How does an antibody grip a surface where greasy side chains sit right beside charged ones? That is the problem posed by our target, a RelE/ParE family toxin from a type II toxin-antitoxin system of Adlercreutzia. Its helices and strands present hydrophobic groups to cover, mixed with glutamates and arginines whose charges must be accommodated.

Here is the target: MKYTLEFYETETGSCPVADFLISLPAKARRKATTYFEVLEEGGPNLREPYTKHLRDGLYELRCQCGQDTMRFIFFYFENRIIAATNGFREKTRKTPARELRLADERRKDYVRRYSNEA

And here is our starting antibody Fv: VH: QVQLQQSGPRLVRPSQTLSLTCAISGDSVSNRKAAWSWIRQSPSRGLEWLGRTMLRVRWSNDYAVSVKSRITVNPDTSRNQFTLQLNSVTPEDTALYYCARSDIKDFRNIPEFDYWGQGTLVTVSS VL: QSALTQPASVSGSPGQSITISCTGTSSDDPPMNFVSWYQQHPDKAPKVLLYEATERPSGVSSRFSGSKSGNTASLTISGLQAEDQADYHCSSLASHKIVVFGGGTKLTVL

Here is the predicted structure of the unmutated complex.
Amino acid sequence: MKYTLEFYETETGSCPVADFLISLPAKARRKATTYFEVLEEGGPNLREPYTKHLRDGLYELRCQCGQDTMRFIFFYFENRIIAATNGFREKTRKTPARELRLADERRKDYVRRYSNEA
Amino acid sequence: QVQLQQSGPRLVRPSQTLSLTCAISGDSVSNRKAAWSWIRQSPSRGLEWLGRTMLRVRWSNDYAVSVKSRITVNPDTSRNQFTLQLNSVTPEDTALYYCARSDIKDFRNIPEFDYWGQGTLVTVSS
Amino acid sequence: QSALTQPASVSGSPGQSITISCTGTSSDDPPMNFVSWYQQHPDKAPKVLLYEATERPSGVSSRFSGSKSGNTASLTISGLQAEDQADYHCSSLASHKIVVFGGGTKLTVL
């Protein structure tokens, strides 16, 4: 069962996940891409330690490349779409409250814009 | 092996629409791992990226600011090709036009154009 | 006018090393990201030499190497050969969606 992953963009075209990926070394960025492909193939069947349910349908993809610990918050949308809202570095097991708040806001904006276009 | 074959007129009158086609073999215009661009080259301006189309979740387009008001790039999945339409041309649009593919494995359109068409010299003149 | 500045021309003798620079303007936003280098012989389409500033695609000679420091990327050609005479172009990702090219550099092998 295949899903398609895309990055959340603001109405003006800013893309937080893309900006985060640009800040990474090339090796880490390529590793994150591999994890994205695994998520697309596995979808909801992909479990810990690769993904973790956070709350209210928000999930976290957990990527490791050497000392780089990368996290991506995402949610499932209609038509087998995975929408990634945030990328960040975090070494602890807890997702920062700020990132969760941003993910909630970005999900609401995404759903508002695309639920009528299905 | 991926190949890009260009076609279209070489002479266009000012104020008309320049239309070019890029036919793809060895890949699909619907390949979610690729983006499809138009790039032009002139002695005075060098290489200039004009815009692209690509398919991830949905078809999307991105255009250079300099042409954004006049350009459209369209995929044609039934013919496995993509097209350039540049409206309201002037002699400044005279250039050698290329289509090109780029790989988007990291979910962004990195400027690595790995396959190019043969080029079409378009003259805009009365 | 190009968003990336390259020297208009460079020259070198066979066997020497030469370097071509590609500089983004400090007043332009965004930073110079994902620099690529292309070689273009007369009447031919460009061919990629390097991507992500330093990475060489399969089949490209190890005589071509790249570096980036701050807002300047460099292409170095070592062991210069007659067939290296060509135009060289750099490109970058000006934003996550917008591609820009430098003005190009003509390399003459003396």

Nothing here is measured in a lab: structures and outcomes alike are computed predictions. Numbering runs sequentially along each chain, and binder residues carry the label VH or VL.

## VL Asn33 to Val

We begin in CDR-L1 with VL Asn33 to Val, whose predicted binding is judged equivalent to that of the start. The asparagine only grazes target Ile22, and the valine only grazes target Arg29. Neither seems to contribute much, and the asparagine stays.

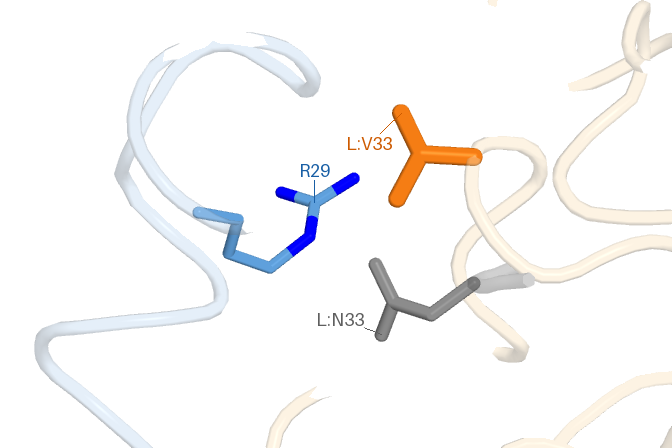
VL Asn33 to Val near target Arg29, with the old binder laid onto the new pose, the old side chain gray, the new one orange and the target blue. Here and below, any dashes link polar atoms that lie close in one sampled model; the text counts only contacts that most of the models share.

## VH Arg108 to Lys

Computationally, the mutant carrying VH Arg108 to Lys binds comparably to the best design so far. This CDR-H3 arginine rests against target Ala18, but brings its positive charge close to target Arg29. Lysine keeps the charge and finds no lasting contact, so we retain arginine.

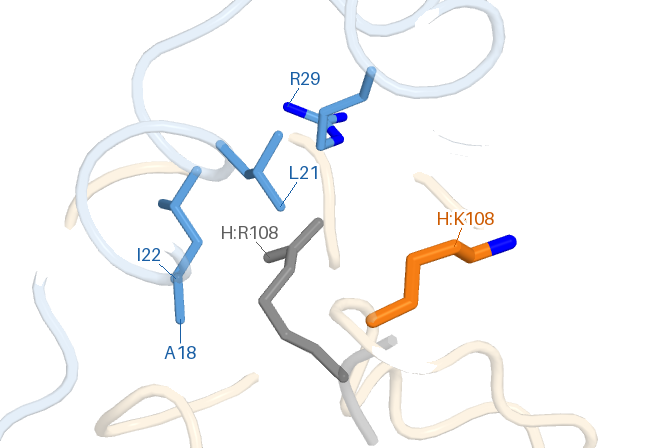
VH Arg108 to Lys, with target Ala18, Leu21, Ile22 and Arg29.

## VL Pro31 to Tyr

Against the best design so far, VL Pro31 to Tyr wins on predicted affinity. The proline has no consistent partner, whereas the tyrosine reaches from CDR-L1 to Ile22 on a target helix. Neighbouring VL Pro30 now meets that isoleucine too, although VL His96 loses its hydrogen bond to the backbone of target Gly13. Covering the hydrophobic isoleucine plausibly explains the gain, and we carry the tyrosine forward.

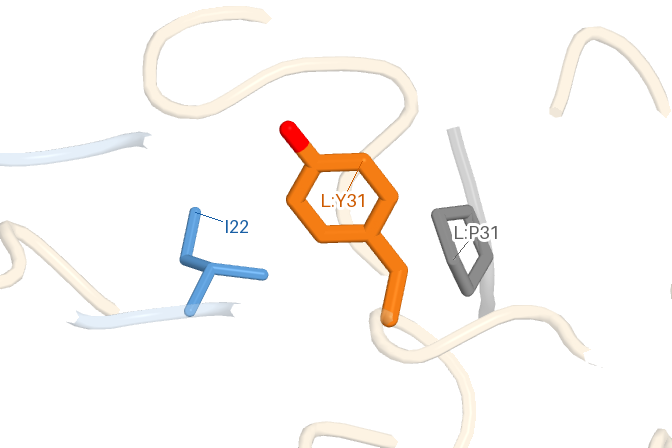
VL Pro31 to Tyr beside target Ile22, with the old binder laid onto the new pose.

## VH Phe107 to Tyr

VH Phe107 to Tyr is predicted to leave us an equally good binder. The phenylalanine, in CDR-H3, lies against target Leu5, Phe7, Thr33, Phe36 and Glu40. Tyrosine keeps much of this packing and hydrogen bonds to target Glu40, but leaves target Leu5, while VH Arg58 loses a salt bridge to target Glu117. These changes may cancel out, and phenylalanine stays.

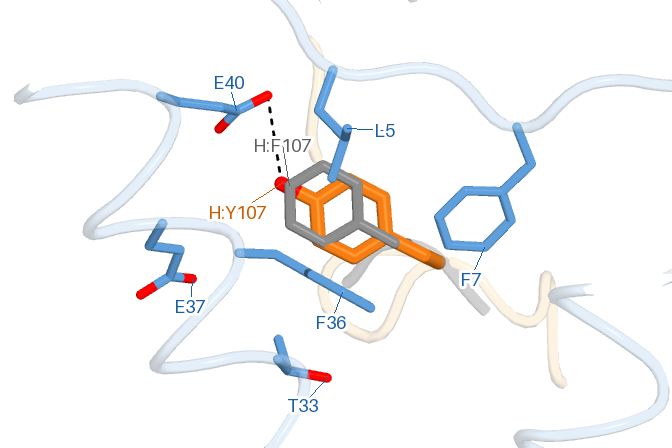
VH Phe107 to Tyr among target Leu5, Phe7, Thr33, Phe36, Glu37 and Glu40.

## VH Arg56 to Leu

For VH Arg56 to Leu, in CDR-H2, the computed change in binding is essentially none. In this comparison both side chains merely brush target Thr4. The starting model has the arginine bonded to target Glu40 and the backbone of target Leu5, so those contacts seem to come and go. We keep arginine.

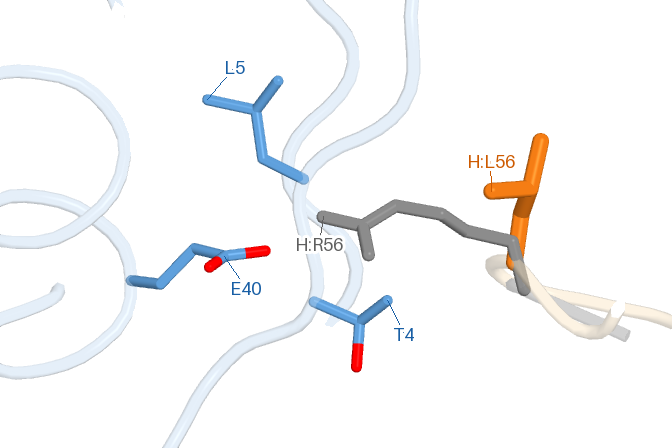
VH Arg56 to Leu, with target Thr4, Leu5 and Glu40.

## VH Arg108 to Leu

Were the binder to take on VH Arg108 to Leu, we would expect improved binding. In the best design so far, the arginine presses against target Arg29, positive against positive. Leucine instead settles on target Ala18 and Leu21. Meanwhile VH Asp106 gains packing and a salt bridge with target Arg29, plus a hydrogen bond to target Thr33. Since lysine brought no benefit, the likely lesson is that this spot prefers an uncharged, hydrophobic side chain. We adopt leucine.

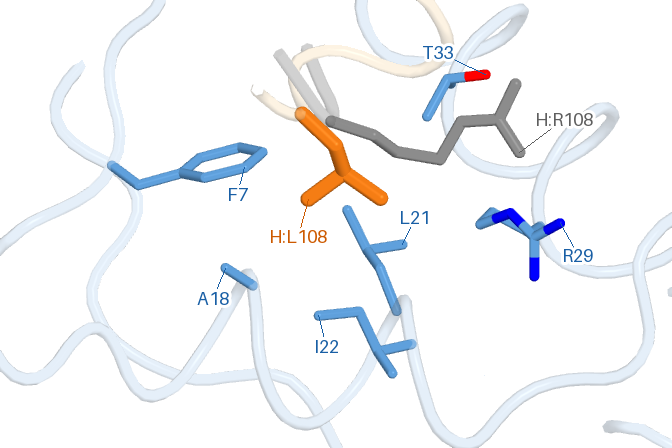
VH Arg108 to Leu, with target Phe7, Ala18, Leu21, Ile22, Arg29 and Thr33.

## VH Val57 to Asn and VH Phe107 to Val

This mutant combines VH Val57 to Asn with VH Phe107 to Val, and its predicted binding is judged far worse. VH Val57 sits on the target's strands at Thr4, Glu6 and Ile81; asparagine shifts to target Lys2 and Glu40 and hydrogen bonds to the backbone of target Tyr3. VH Val107 gives up target Leu5, Glu37 and Glu40, though it reaches target Leu21 and its backbone bonds to target Thr33. Losing the broad aromatic ring may be costly, but we cannot separate the two replacements. Neither is kept.

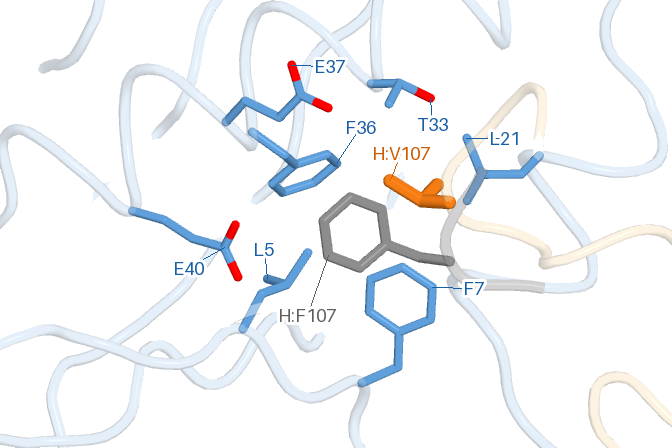
VH Phe107 to Val among target Leu5, Phe7, Leu21, Thr33, Phe36, Glu37 and Glu40.

## VH Leu108 to Ile

In the computation, the VH Leu108 to Ile mutant binds about as well as the best design so far. Isoleucine still touches target Leu21, trading target Ala18 for Ile22 and Arg29. Hydrophobic character appears to matter more here than branching. Leucine remains.

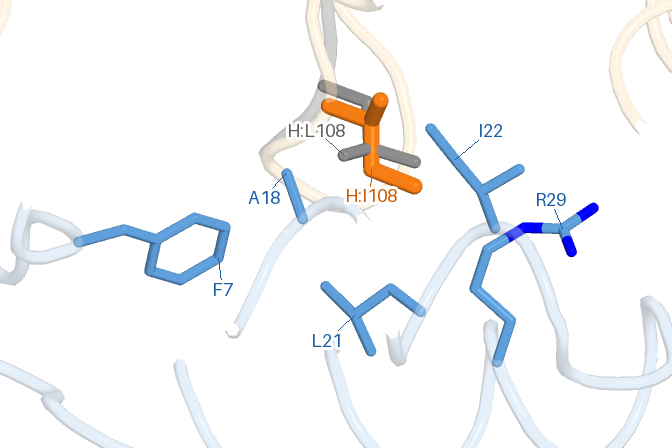
VH Leu108 to Ile, with target Phe7, Ala18, Leu21, Ile22 and Arg29.

## VH Phe107 to Tyr and VL His96 to Tyr

Together, VH Phe107 to Tyr and VL His96 to Tyr tie with the best design so far on modelled affinity. VH Tyr107 preserves the ring's packing and adds hydrogen bonds to target Glu40 and the backbone of target Glu37. In CDR-L3, VL Tyr96 exchanges target Gly13 and Ser14 for Glu9 and Ala18, still touching Cys15. However, VH Asp106 loses its salt bridge to target Arg29, perhaps offsetting the new bonds. We take neither replacement.

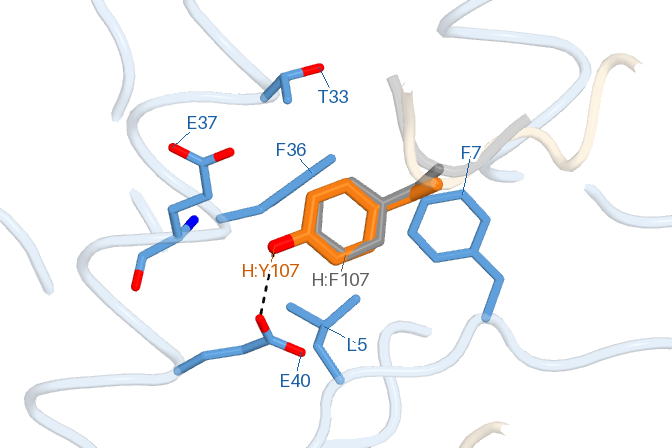
VH Phe107 to Tyr, with target Leu5, Phe7, Thr33, Phe36, Glu37 and Glu40.

## VH Met54 to Tyr and VH Ile110 to Tyr

VH Met54 to Tyr with VH Ile110 to Tyr gives a binder predicted to be stronger. Neither original residue holds a steady contact, nor does VH Tyr54, but VH Tyr110 hydrogen bonds to target Arg29. VH Asp106 gains a salt bridge to target Arg30, although positive VH Lys105 also approaches that arginine. VL Glu52 lets go of target Arg29, and VH Leu108 of target Leu21. The rearranged polar network may explain the gain, but neither replacement is tested alone. Both go forward.

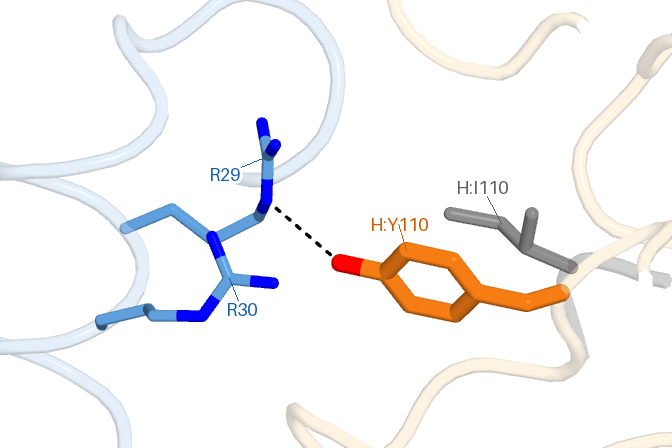
VH Ile110 to Tyr, with target Arg29 and Arg30.

## VL His96 to Tyr

For VL His96 to Tyr alone, the predicted change in binding is a decrease. Tyrosine keeps the contacts with target Cys15 and Ala18 and adds Glu9, but forfeits the hydrogen bond to the backbone of target Gly13. The salt bridge from VH Asp106 to target Arg30 also goes. These losses may account for the drop, though the earlier tie suggests that the cost depends on context. Histidine stays.

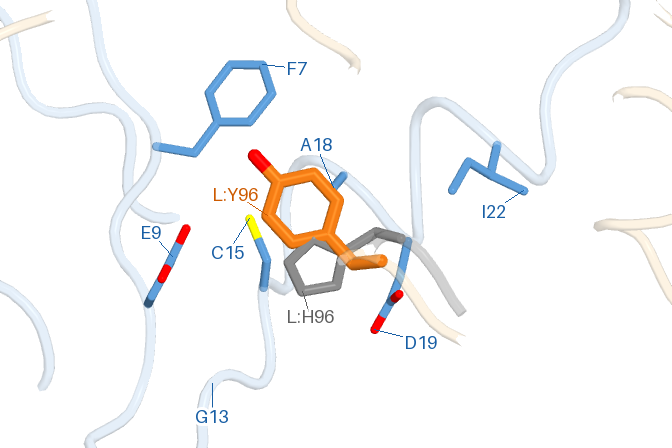
VL His96 to Tyr, with target residues including Glu9, Gly13, Cys15 and Ala18.

## VH Arg32 to Lys

If we change VH Arg32 to Lys, we expect no real change in binding. Either side chain at this CDR-H1 position only skims target Thr4, so little seems at stake. We leave the arginine.

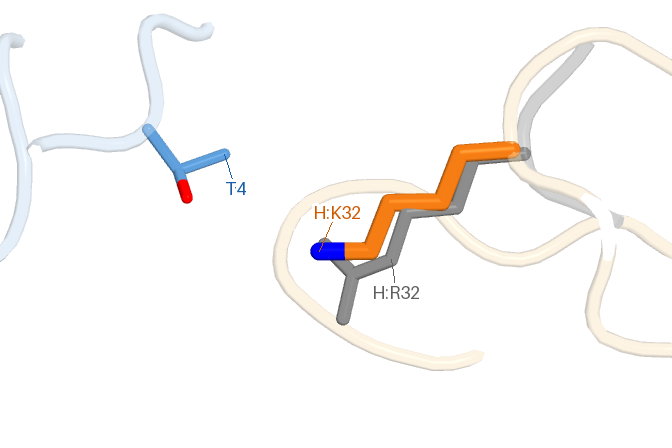
VH Arg32 to Lys beside target Thr4.

## VH Val57 to Arg and VH Arg58 to Asn

We compare VH Val57 to Arg plus VH Arg58 to Asn with the best design so far, and predicted binding comes out equivalent. VH Arg58 forms salt bridges with target Glu6 and Glu117 and leans on target Tyr114; asparagine does none of this. But VH Arg57 takes over the bridge to target Glu6 and keeps valine's contact with target Ile81, albeit near positive target Arg80. The relocated charge may compensate. We keep the original pair.

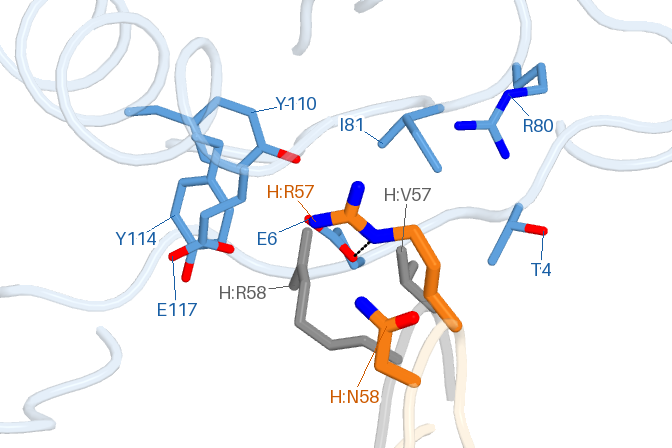
VH Val57 to Arg and VH Arg58 to Asn, with target residues including Glu6, Arg80, Ile81, Tyr114 and Glu117.

## VL Pro30 to Thr and VL Lys97 to Asn

As modelled, the mutant carrying VL Pro30 to Thr and VL Lys97 to Asn binds comparably to the best design so far. Threonine loosens the proline's contact with target Ile22, and asparagine drops the lysine's salt bridge to target Glu9. VH Leu108 regains target Leu21, but the contacts do not fully explain the tie. Neither replacement is kept.

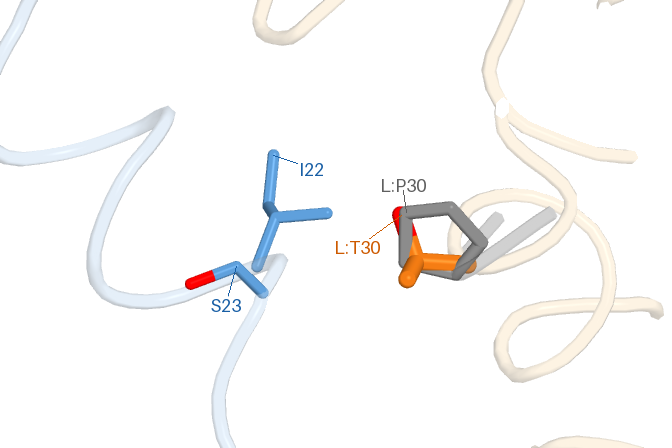
VL Pro30 to Thr, with target Ile22 and Ser23.

## What this target wants

The best design overall carries VL Pro31 to Tyr, VH Arg108 to Leu, VH Met54 to Tyr and VH Ile110 to Tyr. It is predicted to bind far better than the start, with a confidently modelled interface.

Here is its sequence: VH: QVQLQQSGPRLVRPSQTLSLTCAISGDSVSNRKAAWSWIRQSPSRGLEWLGRTYLRVRWSNDYAVSVKSRITVNPDTSRNQFTLQLNSVTPEDTALYYCARSDIKDFLNYPEFDYWGQGTLVTVSS VL: QSALTQPASVSGSPGQSITISCTGTSSDDPYMNFVSWYQQHPDKAPKVLLYEATERPSGVSSRFSGSKSGNTASLTISGLQAEDQADYHCSSLASHKIVVFGGGTKLTVL

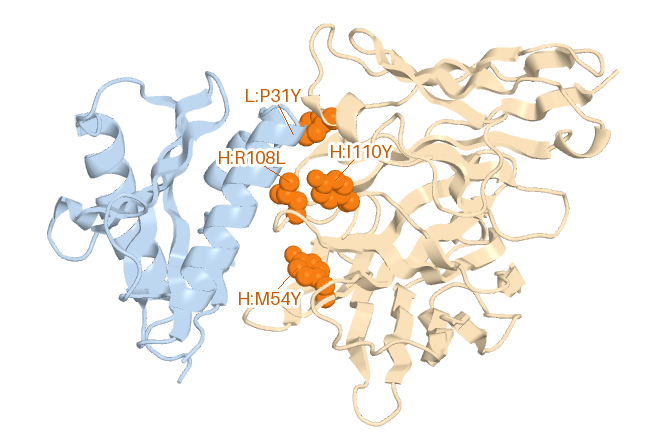
The whole final complex, with the target pale blue, the binder pale orange and side chains that differ from the start as orange spheres.

The predictions favor a hydrophobic centre: an aromatic ring at VH 107 over target Phe7 and Phe36, leucine or isoleucine at VH 108, and tyrosine at VL 31 against target Ile22. Around it they favor polar partners. VH Asp106, VH Tyr110 (tested only with VH Tyr54) and VL Glu52 serve the target's Arg29 and Arg30 patch, a CDR-H2 arginine meets target Glu6, and VL His96 reaches the backbone of target Gly13.

They argue against positive charge at VH 108, tyrosine alone at VL 96, and valine at VH 107 combined with asparagine at VH 57. In short, the favored binder covers the greasy patches while giving the neighbouring charges suitable partners.